The target is a DUF982 domain-containing protein from an unclassified Mesorhizobium.

Target sequence: MNEGWFAKPVSIAVGFTGEIRNVSSARQAMIILDHHWPDEGTAKYVEARHSCLDVLHGTKAADIAREAFAAAAREARILVE

Starting nanobody, numbered sequentially along the chain: QVQLQESGGGVVGPGGSLRLACAFSGRTDAIDFIAWFRQTPGEERDFVAAIRRSTGSTSYGDFVEGRFTITRDNAKNTVNLQMNFLKPEDTADYYCAAIIFLSEVDAIRYWGQGTQVTVSS

Folding the sequences together gives this model.
């Protein structure tokens, strides 16, 4: 099955400690979106999740999902730039 | 730490072939994947191919269209990229990377210095 490797990782801060995670693929991003996301009610969250899922199914280029994931992370104020 | 060195780049006519090699050293038993990316000036790196070191399972970017084959030799700590039917749009710097999973949601990458592939008419 497709891992959906990003050309460049997306760094995010996760949990109470703000520990940095270097999310390197759509598969890793899906785990974050499903289990570790602070606010699942936004349009950018929904778009990121759909995009990553499409990558895992082989119907979308990984870097499209990377950009959607990064945008959602920026909105959620967990993106590490 | 992992160190990587690419080789095998060069100049070739359209339709030609090149074989890239990535030699890696250091904490080689910790490596989960070896991957190739490519980059044209002014653009982000594009995913080309990856191979899981433990199983040999492979994946390719959509633009590869069956023209490239990634293979491994774990005994020699090398990964090769056979590139056939090369097109001018394949012109780029090619980089290998070692990918180590720190957790199911976290990975670290080590990059080589790159090798130039030029496909010219």
């Amino acid at each position: 099955m497709n891992e959906g490797w990003f050309a460049k990782p997306v760094s995010i801060a996760v949990g109470f400690t703000g520990e940095i995670r270097n999310v390197s693929s759509a598969r890793q991003a899906m785990i974050i979106l499903d289990h570790h996301w602070p606010d699942e009610g936004t349009a950018k969250y929904v778009e990121a999740r759909h995009s990553c899922l499409d990558v895992l199914h082989g119907t979308k280029a990984a870097d499209i999902a990377r950009e959607a994931f990064a945008a959602a992370a920026r909105e959620a104020r967990i993106l590490v730039e | 730490q992992v160190q990587l060195q690419e080789s095998g780049g060069g100049v070739v006519g359209p339709g030609g072939s090149l074989r890239l090699a990535c030699a890696f050293s250091g904490r080689t038993d910790a490596i989960d994947f070896i991957a190739w990316f490519r980059q044209t000036p002014g653009e982000e790196r594009d995913f080309v191919a990856a191979i899981r070191r433990s199983t040999g399972s492979t994946s390719y970017g959509d633009f590869v269209e069956g023209r490239f084959t990634i293979t491994r030799d774990n005994a020699k700590n090398t990964v090769n990229l056979q590139m056939n039917f090369l097109k001018p749009e394949d012109t780029a710097d090619y980089y290998c990377a070692a990918i180590i999973f720190l957790s199911e949601v976290d990975a670290i990458r080590y990059w080589g210095q790159g090798t130039q592939v030029t496909v010219s008419s």

All structures and binding outcomes here were computed, and none was measured.

## Variant at positions 107 and 109

With A107→V/R109→Y in CDR3, predicted affinity decreased sharply. The binder's A107 had formed a backbone-to-backbone hydrogen bond with target N22. Its R109 had hydrogen-bonded to the backbone of target F6, A7 and S24 and rested against P9. The variant had no reliable bound structure. Crowding from valine or poor accommodation of the tyrosine ring could have been responsible, but the pair did not separate these possibilities.

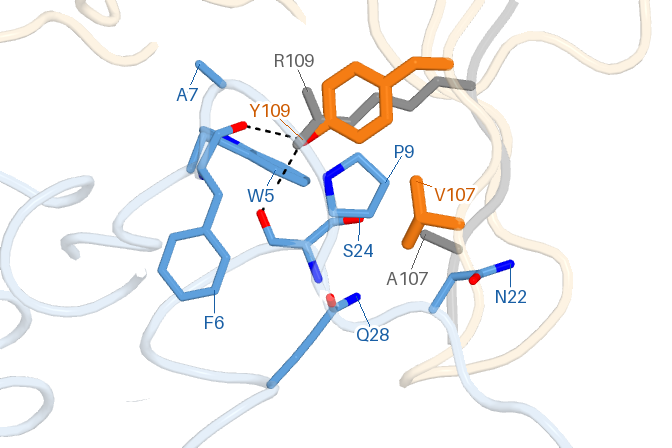
A107→V/R109→Y near target F6, A7, N22 and S24, with old side chains gray, new ones orange and target residues blue. The close-ups each come from a single predicted structure, whose polar contacts are dashed; a bond that most other predictions lack is treated as absent in the text.

## Variant at position 33

The CDR1 replacement F33→W was predicted to bind worse than the starting design. The binder's phenylalanine had lain against target W5, and with tryptophan the complex could not be modelled confidently. The larger ring may have been hard to accommodate among the binder residues then surrounding W5.

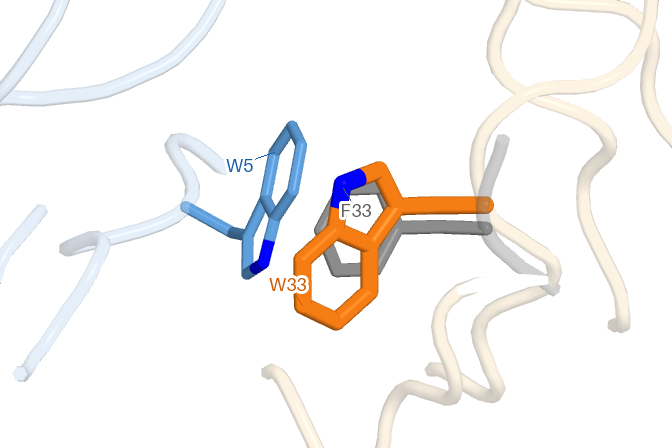
F33→W beside target W5.

## Variant at positions 101 and 106

F101→E/D106→G, both in CDR3, came out far behind in the prediction. Binder F101 had packed against target W5, while D106 had touched target R21 and hydrogen-bonded to both the backbone and side chain of N22. No dependable binding geometry emerged. Glutamate put charge where an aromatic contact had been, and glycine removed a polar side chain, so either could have contributed.

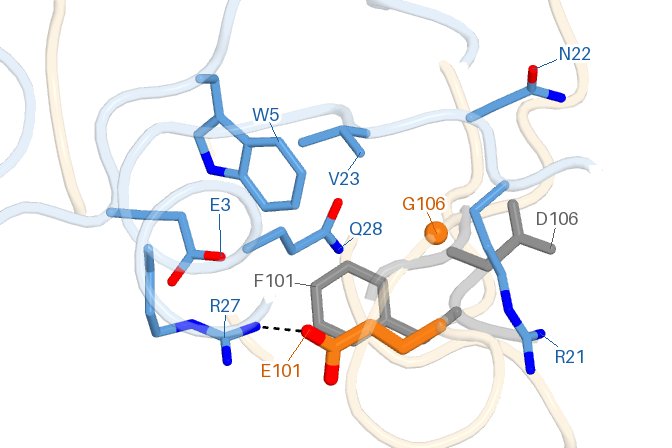
F101→E/D106→G near target W5, R21 and N22.

## Variant at positions 106 and 109

The calculation strongly disfavored D106→L/R109→K and left the binder's placement uncertain. Leucine could not reproduce the aspartate's side-chain hydrogen bonds to target N22. Lysine kept the positive charge that arginine had held near the backbone of target F6, A7 and S24, so preserving that charge was not enough in this pairing.

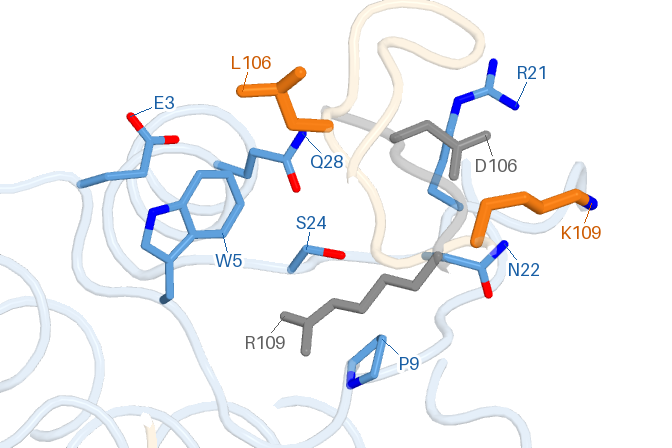
D106→L/R109→K, overlaid on the earlier design's pose, near target P9, R21, N22 and S24.

## Variant at positions 50 and 109

A50→G/R109→N was expected to hurt binding greatly. Binder A50, in CDR2, had only grazed target W5, whereas R109 had bonded to the target's backbone. The variant yielded no trustworthy complex. Arginine's contacts were the more conspicuous loss, but glycine could also have loosened the binder's structure, and neither replacement was tested alone.

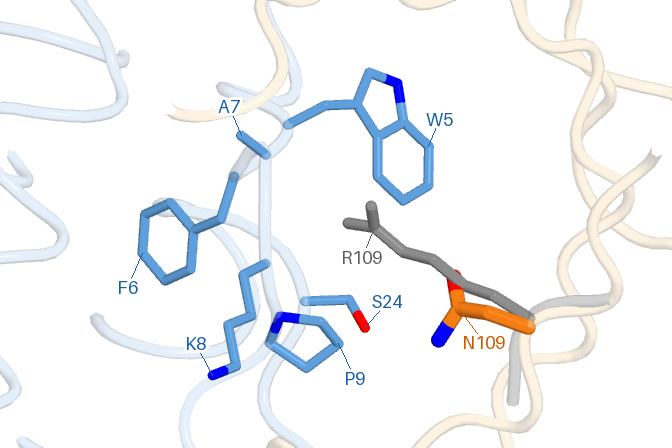
R109→N, superimposed on the earlier design's pose, near target F6, A7, P9 and S24.

## Variant at position 101

Predicted affinity increased with F101→L, and this variant became the incumbent, the best design so far. The binder's phenylalanine had pressed against target W5, while leucine only brushed target W5 and Q28. Lighter contact did not itself explain the gain, although a smaller hydrophobic side chain may have let CDR3 settle more comfortably.

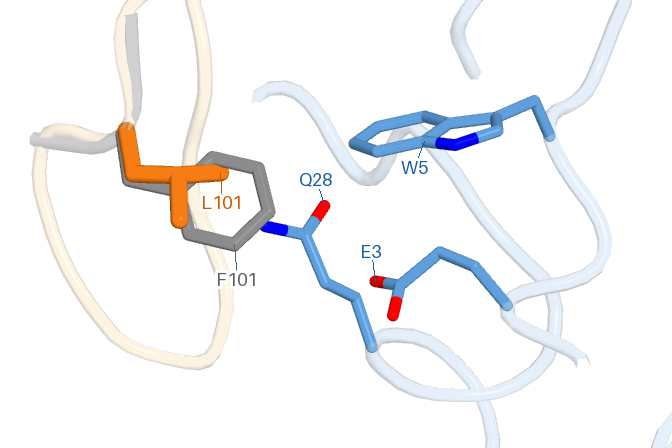
F101→L near target E3, W5 and Q28.

## Variant at position 59

S59→A in CDR2 left predicted binding about level with the incumbent and was not kept. The binder's serine had made glancing contact with target W5, and alanine made no persistent contact. Binder R109 also lost its packing against target P9. Neither interaction appeared to matter much in this design.

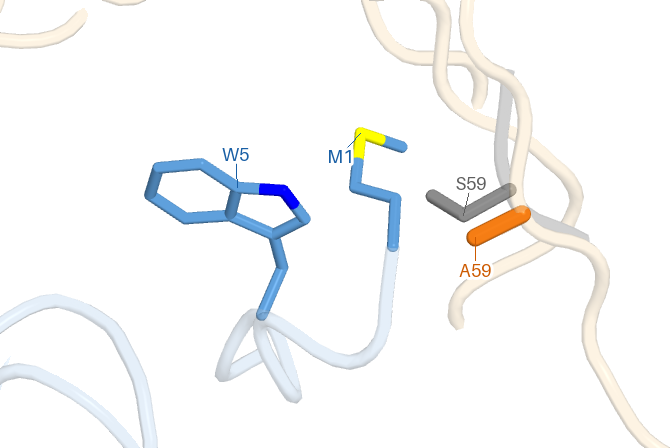
S59→A near target M1 and W5.

## Variant at positions 99 and 106

The CDR3 pair I99→V/D106→E was predicted to bind far worse. In the incumbent, binder I99 had packed against target W5, and D106 had touched target R21 and hydrogen-bonded to the N22 backbone. The variant could not be placed with confidence. Both replacements were conservative, but valine may have fallen short of W5, or glutamate may have been too long for the bond to N22.

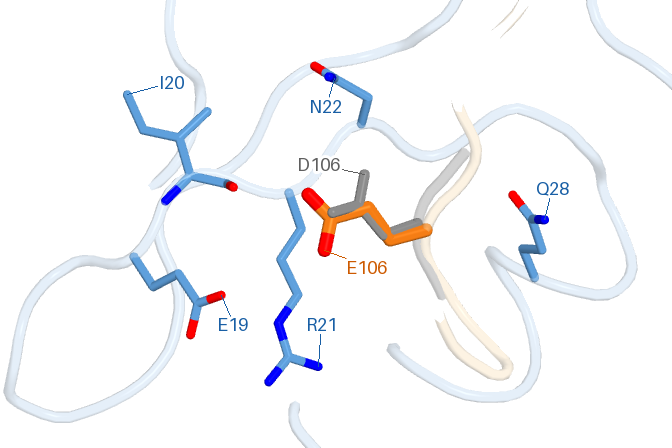
D106→E near target I20, R21, N22 and Q28.

## Variant at position 106

D106→Y brought a large decrease in predicted affinity. The aspartate's contacts with target R21 and the N22 backbone gave way to an unresolved binding mode. Because this replacement stood alone, it showed that binder position 106 was sensitive. The edge of the target's strand probably suited a short hydrogen-bonding side chain better than a bulky ring.

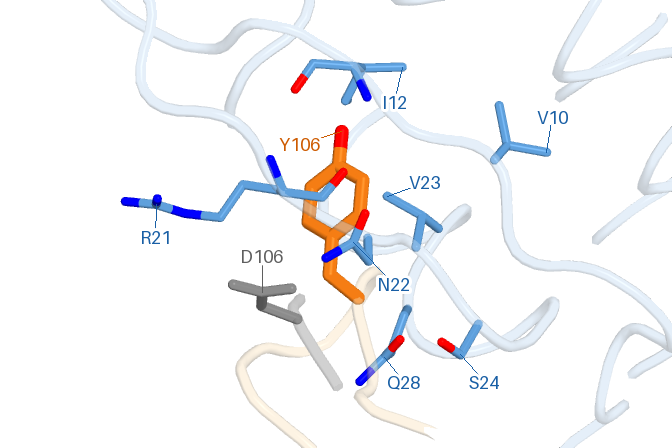
D106→Y, placed on the earlier design's pose, near target R21, N22, V23 and S24.

## Variant at position 52

The calculation was essentially indifferent to R52→E in CDR2, so the incumbent stayed. Neither arginine nor glutamate held a lasting contact with the target. Reversing the charge presumably mattered little because this binder position lay outside the interface.

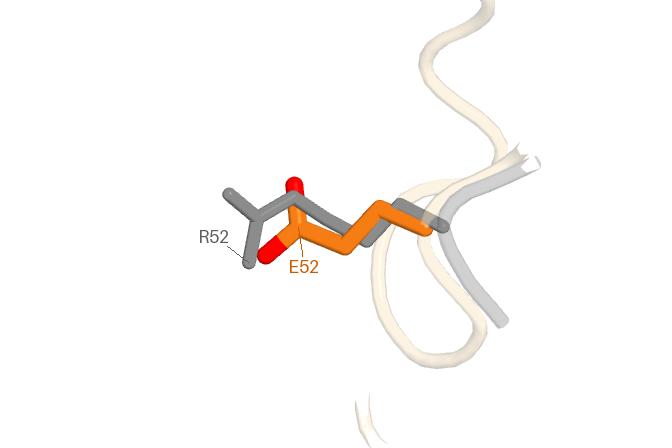
R52→E, with no target residue close enough to be drawn.

## Variant at position 99

I99→L came out behind in the prediction. Leucine still packed against target W5, as isoleucine had, but binder R109 lost contact with target P9. That contact had also disappeared with S59→A at no clear cost, making it a weak explanation. The two isomers branch at different carbons, and isoleucine's shape may have fitted W5 or supported CDR3 better.

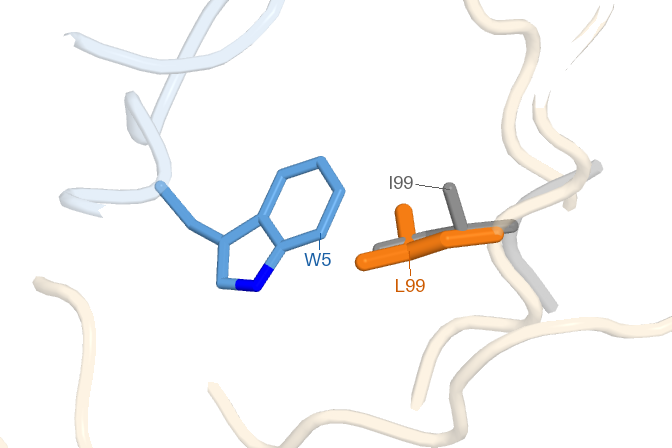
I99→L beside target W5.

## Variant at position 33, with L101 present

F33→W, made this time on the incumbent carrying L101, was predicted to bind better and was carried forward. The binder's tryptophan kept the contact with target W5 and also reached E3. Elsewhere, the backbone of binder D106 gained a hydrogen bond to target Q28.

The same replacement had been disfavored in the starting design, and the two backgrounds differed only at position 101. Since binder residues 33 and 101 both bordered target W5, shrinking one plausibly made room to enlarge the other.

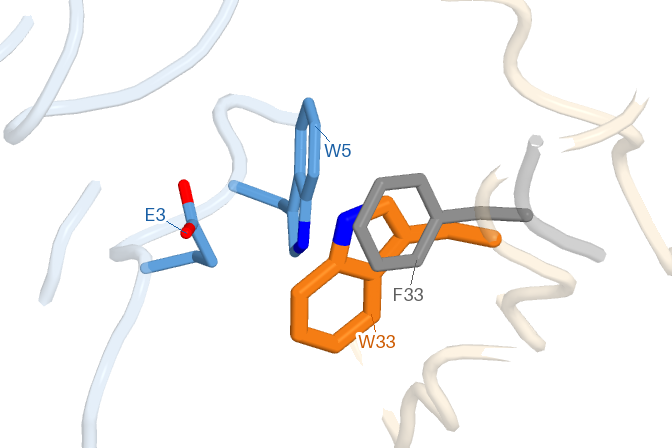
F33→W beside target E3 and W5.

## Variant at position 34

The calculation favored I34→V in CDR1, which joined the incumbent. Neither side chain was in sustained contact with the target, and the backbone hydrogen bond from binder D106 to target Q28 was lost. The contacts therefore did not explain the gain. Valine may have acted indirectly, by altering the binder's internal packing next to W33.

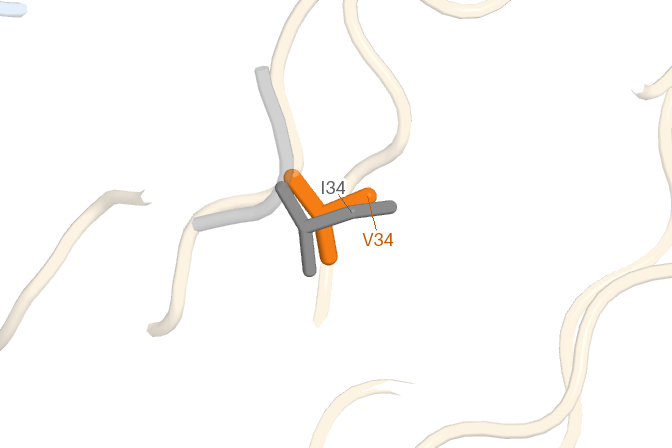
I34→V, with no target residue near enough to appear.

## Variant at positions 105 and 107

V105→I/A107→F in CDR3 was predicted to bind much worse than the incumbent. Binder V105 had nestled against target R21 and the helical residues I31 and I32, while A107 had paired with the backbone of target N22. No convincing complex was obtained. Both replacements added bulk, which may have kept the two backbones apart, though neither could be blamed individually.

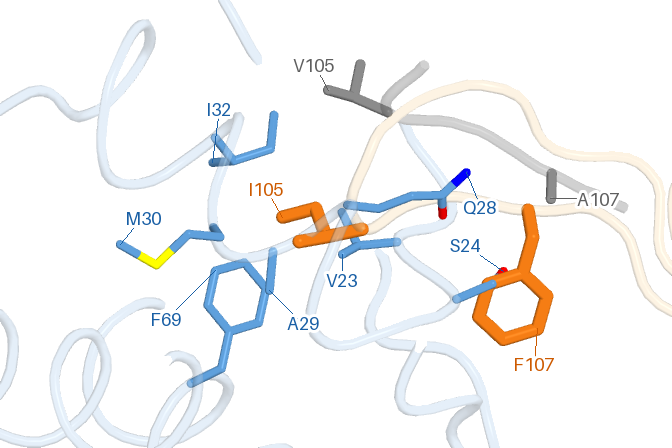
V105→I/A107→F, overlaid on the earlier design's pose, near target V23, S24, Q28 and I32.

## Variant at positions 106 and 109, with W33, V34 and L101 present

D106→S/R109→L came out ahead in the prediction and became the incumbent. Serine retained the hydrogen bond to the backbone of target N22 and packed against that residue instead of R21. Leucine gave up arginine's hydrogen bonds to the backbone of target F6 and S24, and only skimmed F6, A7 and S24. Elsewhere, binder F37 gained packing against target W5 and binder E44 against target D63, while binder W33 renewed its contact with target E3.

Neither replacement could take the credit alone, but in this background neither D106 nor R109 was indispensable. Serine was short and polar, unlike the other replacements tried at 106, and the pair may have let the binder's framework sit closer to the target.

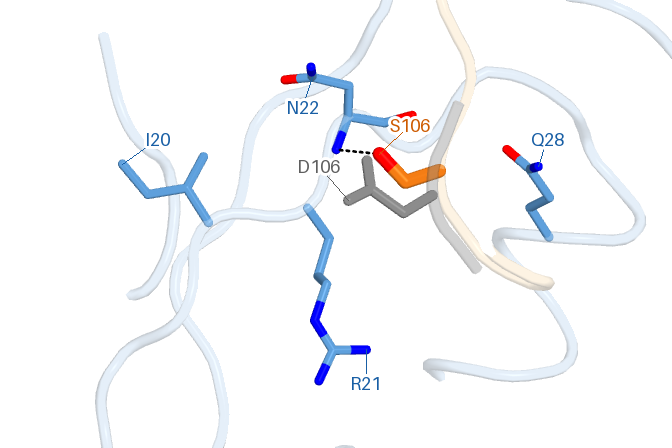
D106→S near target I20, R21, N22 and Q28.

## Variant at position 29

Predicted affinity was virtually unchanged by D29→P in CDR1, and the replacement was not adopted. Neither residue engaged the target consistently. The binder's loop apparently tolerated both the loss of charge and proline's backbone constraint.

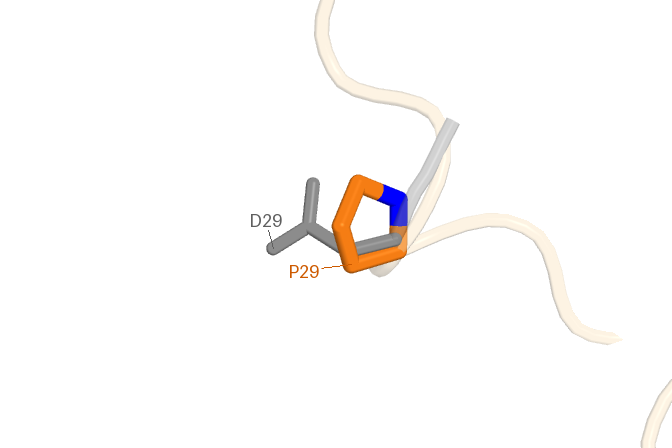
D29→P, with no target residue within drawing range.

## The final design and the target's preferences

The best design carried F33→W/I34→V/F101→L/D106→S/R109→L. It was predicted to bind far better than the starting nanobody, and its interface was modelled with confidence.

Final sequence: QVQLQESGGGVVGPGGSLRLACAFSGRTDAIDWVAWFRQTPGEERDFVAAIRRSTGSTSYGDFVEGRFTITRDNAKNTVNLQMNFLKPEDTADYYCAAIILLSEVSAILYWGQGTQVTVSS

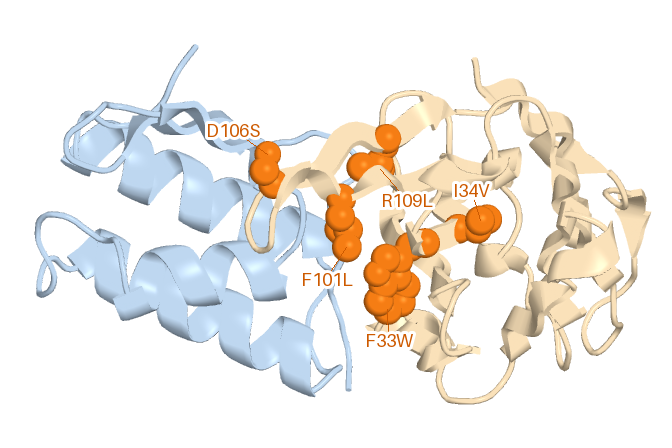
The final complex, with the target pale blue, the binder pale orange and side chains that differ from the start as orange spheres.

The predictions favored a hydrophobic enclosure for target W5, formed by binder W33, F37, F47 and I99, with F37 and W111 covering target A7. Isoleucine was preferred to leucine at 99. Tryptophan at 33 was favored with leucine at 101 and disfavored with phenylalanine there.

A second anchor lay along the target's strand. Binder V105 packed against target R21, I31 and I32, binder S106 bonded to the backbone of target N22, and the backbone of binder A107 bonded to target N22 and S24. The predictions favored a short polar residue at 106, and paired replacements suggested keeping 105 and 107 small. Leucine served at 109 alongside S106, and V34 was favored without touching the target.

Around these anchors, binder E44 formed a salt bridge with target K8, binder S59 and Y60 bonded to target E3 and N2 respectively, and binder D62 rested on target T59 and K60. None of these final contacts was tested directly. Overall, the calculations favored a snug fit around target W5 and an unobstructed approach to the target's N22 backbone, and argued against crowding either site, particularly with a bulky ring at binder position 106.